The starting design was an 85-residue minibinder against a DOG1 domain-containing protein from Artemisia annua.

Target sequence: MKTPMPFCEELTVVAGSPFVRDMMIVKFQREVDVLLLDEGELRKKAKEIRNRVAERDMLLGELEHLAVFDSASQSICELSKLQTQDLTEVASILVNVMKKQTRASELLGVIENLKKLPY

Starting design: MSKLEKIKLPDISPELQEEINNVAGDIVEIADADWSGKGFDDEDYEFLKRFVADSNRAYEKRGLEVELEFDDETKKIKLKLKEKN

Predicted starting complex, target first:
């Protein structure tokens, strides 16, 4: 969902002086920096899980050749559960990446509007 | 607040809803998300499609009459009821 952050009278009221505006810009920029760092860490975690999924894909491929043995069938079932968990976790991580990106974009818009305030 | 209240599936029981959650994890938030225009690359979308396919396999294995659909044009995921019989 995209809600425009208005250059509206609310920002003008809150940032009633150049000093307050500058303090708000600094605080919002620090939050943006943290959000971008958090996004990077989330993407790193997602990549590690994707690599783990790829490794299990190779193992599952080999175990299918052994499916006539009962022990191989049990291992296939257990590894498949881990694959499902990891696929779901990657999707959830990407949702959190999206949340970080959205918040950072909103704050950058607020910063740009604060910079335009007339004093 | 239940994340599943955002999915507009008619006439599903709370028991079916919980079973879907157990199989697919946090499916509501993933399905409710707008994946378009957010800087996701082709690798991200391929994993989402794989997540959808894997979830549907699990639903079918458990006899659940639901399925996920990834719309490649809109980049949205929907959870739908399968036709009976």
């Amino acid at each position: 969902m995209k809600t425009p952050m208005p250059f509206c009278e609310e920002l003008t009221v809150v940032a009633g002086s150049p000093f307050v505006r500058d303090m708000m810009i600094v605080k919002f920029q620090r939050e943006v920096d943290v959000l971008l760092l958090d996004e990077g860490e989330l993407r790193k975690k997602a990549k590690e899980i994707r690599n783990r999924v790829a490794e299990r894909d190779m193992l599952l491929g080999e175990l299918e050749h052994l499916a006539v043995f009962d022990s191989a069938s049990q291992s296939i079932c257990e590894l498949s559960k881990l694959q499902t968990q990891d696929l779901t976790e990657v999707a959830s991580i990407l949702v959190n990446v999206m949340k970080k990106q959205t918040r950072a974009s909103e704050l950058l818009g607020v910063i740009e509007n604060l910079k335009k305030l007339p004093y | 607040m239940s994340k599943l209240e955002k999915i507009k599936l008619p006439d599903i029981s709370p028991e079916l809803q919980e079973e879907i959650n157990n199989v697919a994890g946090d499916i509501v938030e993933i399905a409710d998300a707008d994946w378009s225009g957010k800087g996701f690359d082709d690798e991200d979308y391929e994993f989402l499609k794989r997540f959808v396919a894997d979830s549907n396999r699990a639903y079918e294995k458990r006899g659940l009459e639901v399925e996920l659909e990834f719309d490649d044009e809109t980049k949205k995921i929907k959870l739908k009821l399968k036709e009976k019989n």

The binder set a loop and its second helix against a helical face of the target. Binder Ile30, Ala33, Trp35 and Phe40 in the loop, with Phe47, Leu48 and Phe51 in the helix, covered a largely nonpolar strip formed by target Leu87, Thr88, Ala91, Leu94, Val95 and Met98. Salt bridges bordered it, joining binder Asp44 to target Arg43 and Arg50, binder Glu43 to target Arg50, binder Arg50 to target Asp57, and binder Glu29 to target Lys99.

Every structure and binding outcome here was computed, and nothing was measured.

## Mutant 1

Asp54→Asn, in the binder's second helix, left predicted affinity about level with the starting design and was not kept. Like the acid, the amide hydrogen-bonded to target Thr84 and lay against Leu87, which suggested that the negative charge mattered little in this setting.

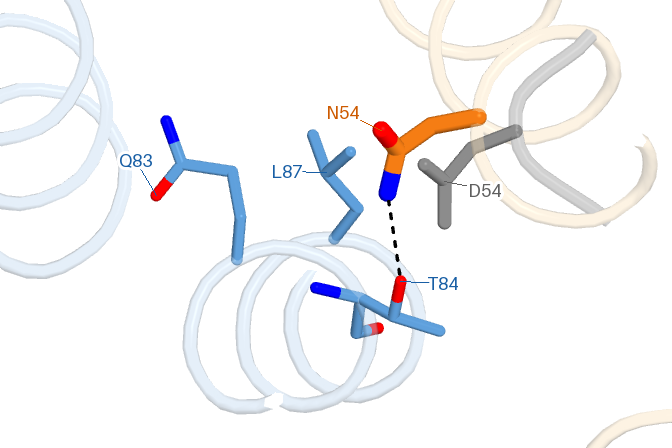
Binder Asp54→Asn, with the old side chain in gray, the new one in orange, and target Gln83, Thr84 and Leu87 in blue. Here and below, any dashes link polar atoms that lie close in one sampled model; the text follows the consensus of the predictions, so the two can differ.

## Mutant 2

With Asp44→Gln in the second helix, predicted affinity fell, and the starting design stayed. The aspartate had paired with target Arg43 and Arg50 while touching Leu94. The mutant could not be placed reliably, but a neutral glutamine cannot form those salt bridges, a likely reason for the loss.

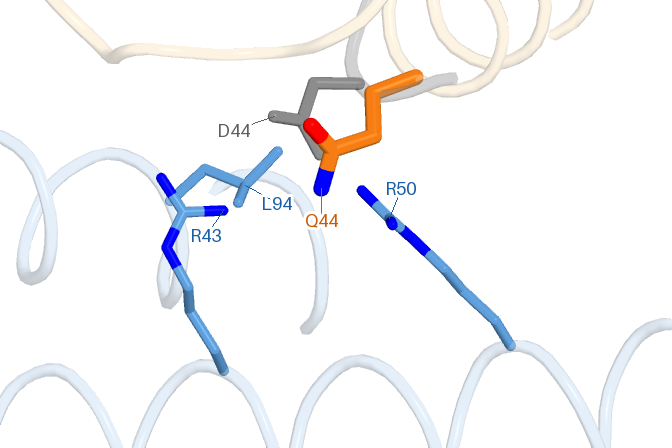
Binder Asp44→Gln, overlaid on the earlier pose, with target Arg43, Arg50 and Leu94.

## Mutant 3

Ala33→Val in the loop and Leu48→Lys in the second helix together scored below the starting design and were dropped. The alanine had touched target Met98, and the leucine target Ala91. No dependable pose emerged. A charge facing the nonpolar strip may have been costly, though neither change was tested alone.

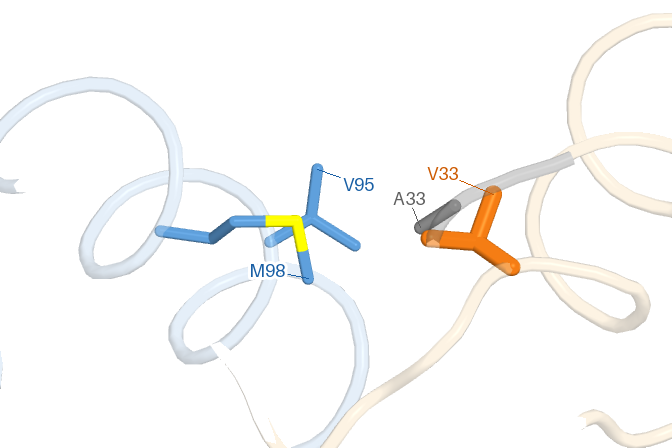
Binder Ala33→Val, overlaid on the earlier pose, with target Val95 and Met98.

## Mutant 4

Trp35→Phe in the loop raised predicted affinity, and this became the best design so far. Tryptophan had spanned target Leu94, Val95 and Met98, and the smaller ring kept Leu94 and Val95. The backbone of binder Gly39 gained a hydrogen bond to target Arg43, binder Phe40 reached target Gln101, and binder Leu48 met target Leu94. Some contacts lapsed, including that of binder Ala33 with target Met98. A more compact aromatic may have let the loop settle better.

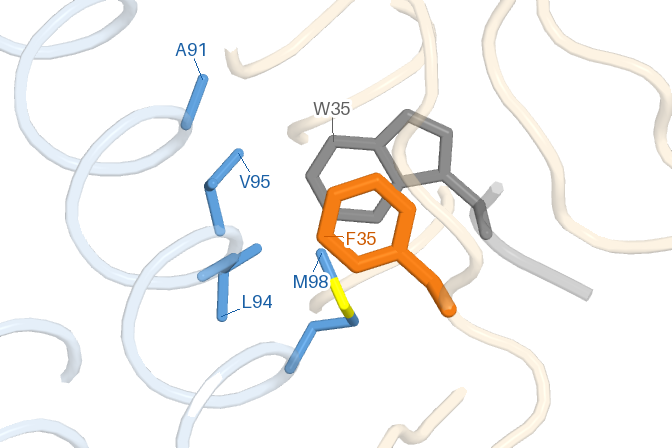
Binder Trp35→Phe beside target Ala91, Leu94, Val95 and Met98.

## Mutant 5

When Ile30→Met in the loop was combined with Arg50→Ile in the second helix, predicted affinity decreased from the best design so far, and neither was kept. Binder residue 30 moved from target Val95 to Met98 and Lys99. Binder Ile50 still touched target Leu87 but gave up the salt bridge to Asp57, a plausible cost that could not be separated from the loop change.

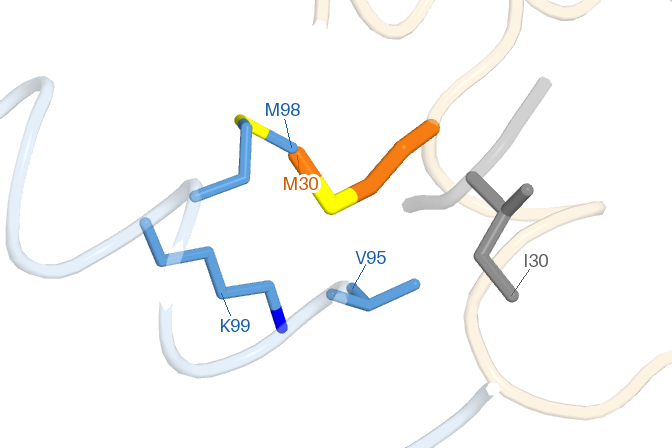
Binder Ile30→Met near target Val95, Met98 and Lys99, with the old binder overlaid on the new pose.

## Mutant 6

Phe51→Met, in the second helix, scored far below the best design so far and was discarded. The ring had rested on target Leu87, Thr88 and Ala91. The mutant's placement was uncertain, so its contacts offered no explanation, but being nonpolar was apparently not enough here.

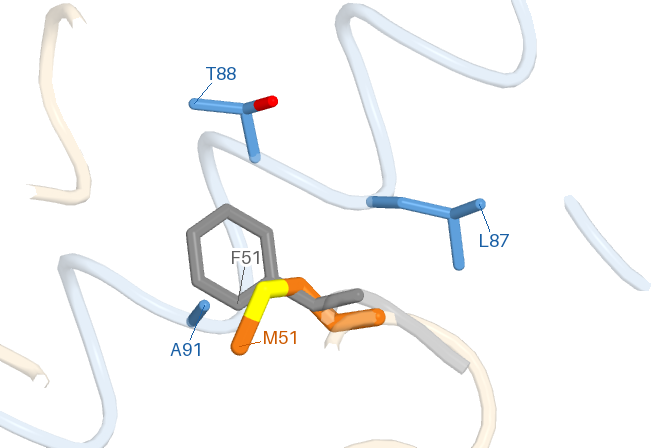
Binder Phe51→Met with target Leu87, Thr88 and Ala91.

## Mutant 7

The loop changes Asp26→Tyr and Phe35→Ile sharply lowered predicted affinity and were set aside. The aspartate had only grazed target Thr88, whereas the phenylalanine had covered target Leu94 and Val95. Branched isoleucine might fit that surface less well than a flat ring, but with paired changes and no trustworthy pose, the cause remained open.

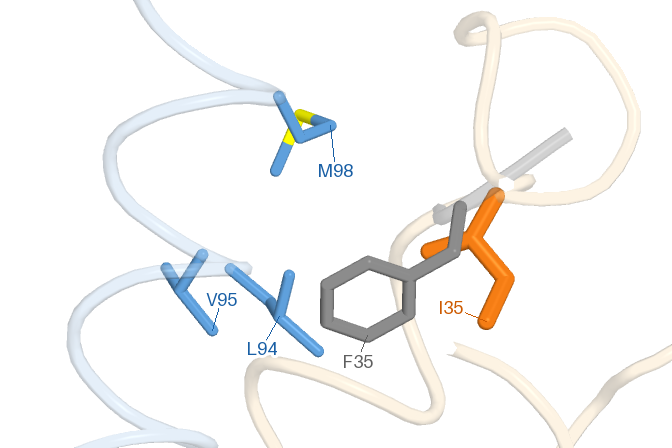
Binder Phe35→Ile near target Leu94, Val95 and Met98.

## Mutant 8

After Asp54→Tyr in the second helix, predicted affinity fell, so the aspartate stayed. Tyrosine leaned on target Thr84 but lost both the hydrogen bond to it and the contact with Leu87. Since asparagine had preserved these and been tolerated, a short polar side chain seemed the better fit.

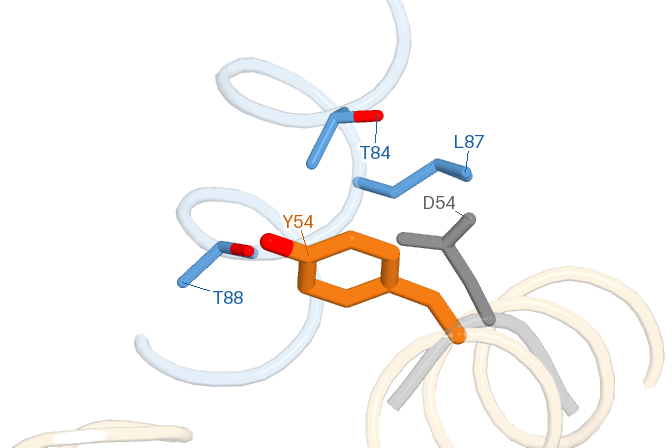
Binder Asp54→Tyr beside target Thr84, Leu87 and Thr88.

## Mutant 9

Phe51→Leu brought a large decrease in predicted affinity and was rejected. No reliable model showed whether leucine could take over the ring's contacts with target Leu87, Thr88 and Ala91. As with methionine, a medium-sized aliphatic side chain appeared to be a poor substitute at this helix position.

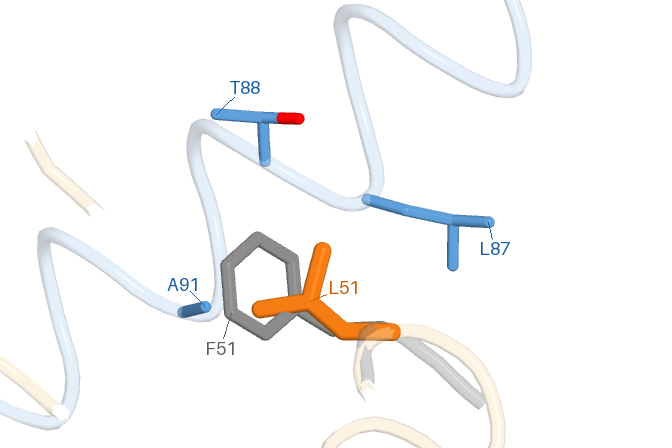
Binder Phe51→Leu with target Leu87, Thr88 and Ala91.

## Mutant 10

With Asn22→Asp in the first helix and Phe40→Leu in the loop, predicted affinity rose, and both joined Phe35 in the best design so far. The asparagine had lacked a steady partner, while the aspartate formed a salt bridge with target Lys81. Leucine touched only target Met98, where the ring had also reached Leu94, Val97 and Gln101.

The backbone of binder Ala24 gained a hydrogen bond to target Thr88, and binder Ile30 met target Thr88 and Ser92, although hydrogen bonds to target Thr84 and Gln101 disappeared. New contacts around the first helix may have outweighed the losses, but the credit belonged to the pair.

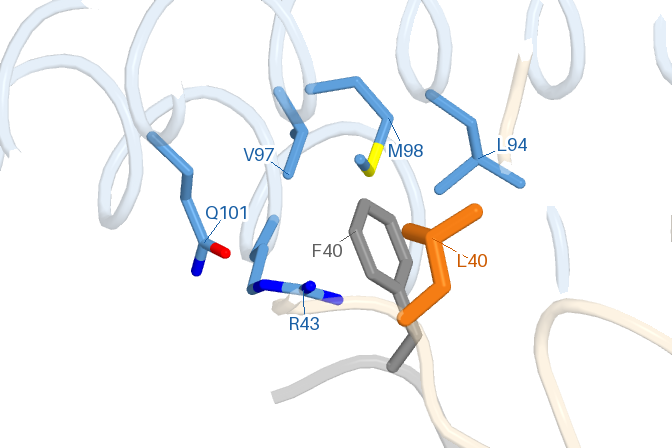
Binder Phe40→Leu among target Arg43, Leu94, Val97, Met98 and Gln101.

## Mutant 11

Val23→Leu in the first helix, paired with Phe51→Trp in the second, scored far below the best design so far. Neither was retained. Binder residue 23 remained marginal, brushing target Thr84 but no longer Lys81. Tryptophan kept the contacts with target Leu87, Thr88 and Ala91 and even added a hydrogen bond to Thr88, while binder Ile30 lost touch with that threonine. These small differences did not explain so large a fall.

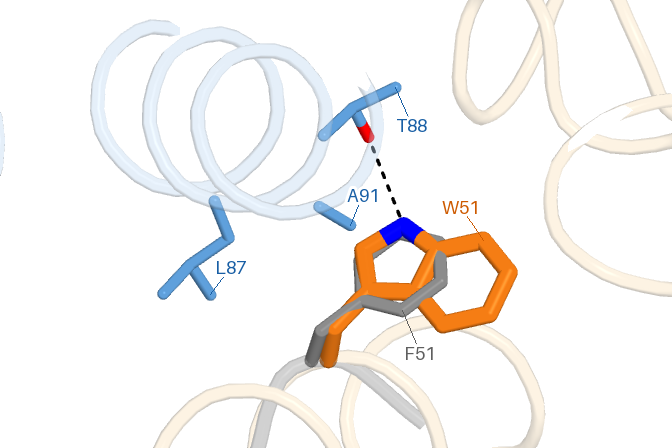
Binder Phe51→Trp against target Leu87, Thr88 and Ala91.

## Mutant 12

Glu29→Leu and Lys38→Ile, both in the loop, sent predicted affinity steeply down and were dropped. Binder residue 29 only skimmed the target in either form. Isoleucine lay more closely on target Met98 and Gln101 than lysine had, and made a backbone hydrogen bond to target Arg43. However, the binder shifted, and its Ala24 and Ile30 lost their contacts around target Thr88 and Ser92. Local gains may have come at the expense of the wider fit.

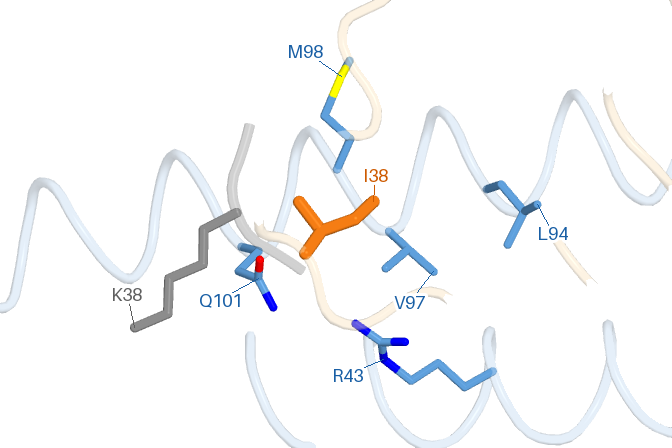
Binder Lys38→Ile with target Arg43, Leu94, Val97, Met98 and Gln101.

## Mutant 13

Glu29→Asp in the loop and Phe47→Thr in the second helix increased predicted affinity, and both were carried into the best design so far. The shorter acid stayed peripheral, just reaching target Val95. Binder Phe47 had lain against target Arg50, Leu87 and Val90; threonine kept Val90 and hydrogen-bonded to that arginine, which binder Glu43 now also touched. A small hydroxyl-bearing residue plausibly suited this border between charged and nonpolar surface, though its effect was not isolated.

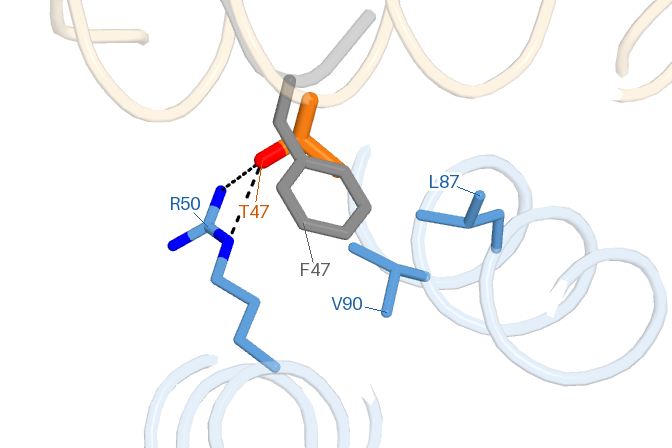
Binder Phe47→Thr beside target Arg50, Leu87 and Val90.

## Mutant 14

Phe51→Ala in the second helix, with Lys78→Ser in the second strand, left predicted affinity essentially unchanged, and the pair was not adopted. Alanine retained target Leu87 but lost Thr88 and Ala91, while binder Asp29 gained a hydrogen bond to target Ser92. Binder residue 78 had no lasting target contact before or after. The contacts did not explain why alanine was tolerated here when larger replacements had fared so poorly.

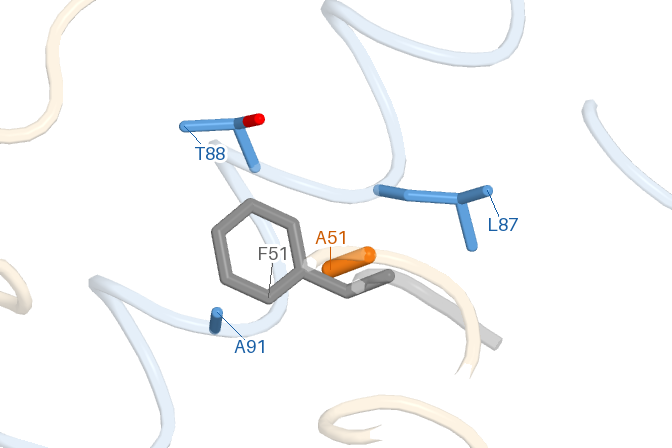
Binder Phe51→Ala with target Leu87, Thr88 and Ala91.

## Mutant 15

Combining Phe51→Ala with Asp54→Asn caused a large fall in predicted affinity, so neither was kept. Both helix positions were left with only glancing contacts, including at target Leu87. The pose shifted, separating binder Leu40 from target Met98 and breaking the hydrogen bond from binder Thr47 to target Arg50. Each change had been tolerated in another setting, so weakening neighboring helix turns together may have removed too much support.

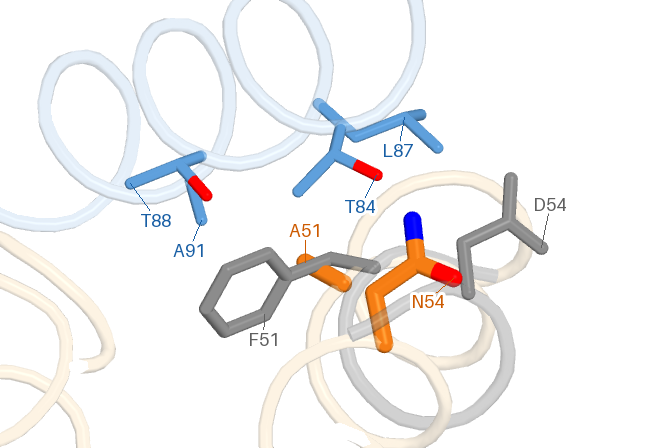
Binder Phe51→Ala and Asp54→Asn near target Thr84, Leu87, Thr88 and Ala91.

## Mutant 16

The second-helix pair Arg50→Gln and Phe51→Leu scored below the best design so far and was discarded. Glutamine replaced the salt bridge to target Asp57 with a hydrogen bond, and binder Asp54 now sat close to that same acid. Leucine held target Leu87 and Thr88 but missed Ala91. Charge repulsion and thinner packing could both have contributed.

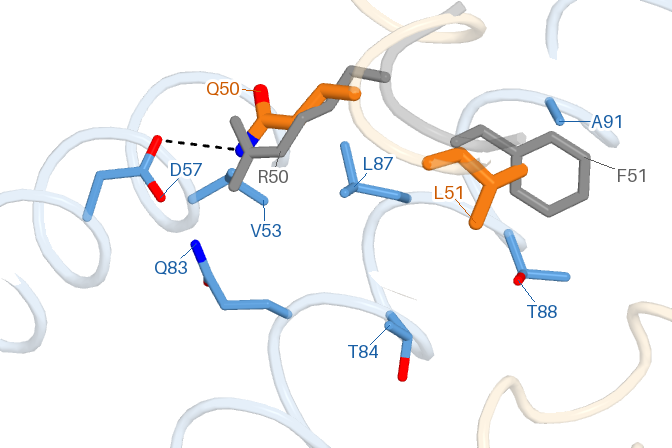
Binder Arg50→Gln and Phe51→Leu with target residues including Asp57, Leu87, Thr88 and Ala91.

## Mutant 17

With Arg50→Lys and Lys61→Phe, both in the second helix, predicted affinity decreased greatly, and the pair was rejected. Lysine preserved arginine's salt bridge to target Asp57 and its contact with Leu87, and binder residue 61 merely grazed target Cys77 either way. The contacts left this result unexplained.

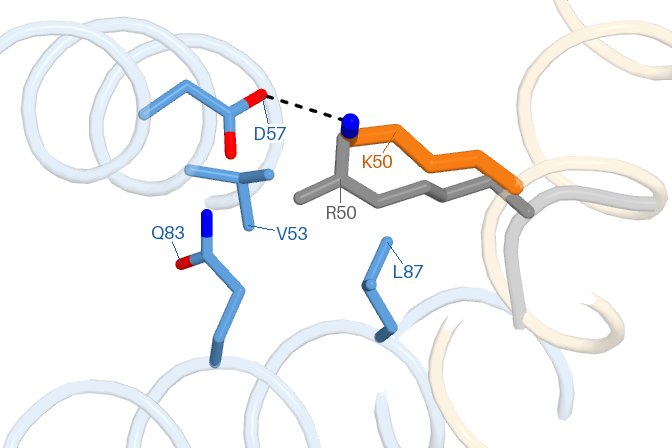
Binder Arg50→Lys beside target Val53, Asp57, Gln83 and Leu87.

## The final design

Mutant 13 was the best overall, with a confidently modelled interface and predicted affinity far above the start. It carried Asn22→Asp, Glu29→Asp, Trp35→Phe, Phe40→Leu and Phe47→Thr.

Final design: MSKLEKIKLPDISPELQEEINDVAGDIVDIADADFSGKGLDDEDYETLKRFVADSNRAYEKRGLEVELEFDDETKKIKLKLKEKN

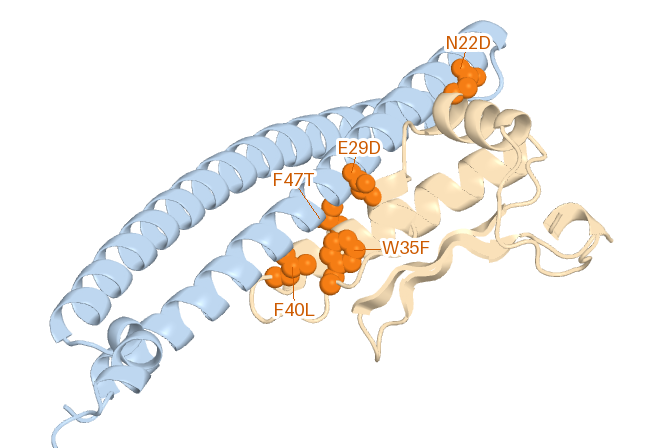
The whole final complex, with the target in pale blue, the binder in pale orange, and side chains that differ from the start as orange spheres.

## What the predictions favored

The predictions favored nonpolar cover for the target strip from Leu87 to Met98, supplied by binder Ile30, Phe35, Leu40, Leu48 and Phe51. Fit seemed to matter more than bulk, since phenylalanine outscored tryptophan at binder position 35. Phenylalanine was also the safest choice at 51, where methionine and leucine alone were very costly and alanine was tolerated in only one pairing.

Around the strip, they favored complementary polar groups: binder Asp44 for target Arg43 and Arg50, binder Arg50 for target Asp57, and a short polar residue at binder position 54. Binder Asp22 facing target Lys81 and binder Thr47 facing target Arg50 fitted this pattern, although each arrived with a second change.

They disfavored neutralizing binder Asp44 or placing tyrosine at 54, along with every pairing that replaced binder Arg50, put lysine at 48 or removed the ring at 35. They also argued against changing binder positions 51 and 54 together, and against adding loop contacts at the price of shifting the binder's overall pose.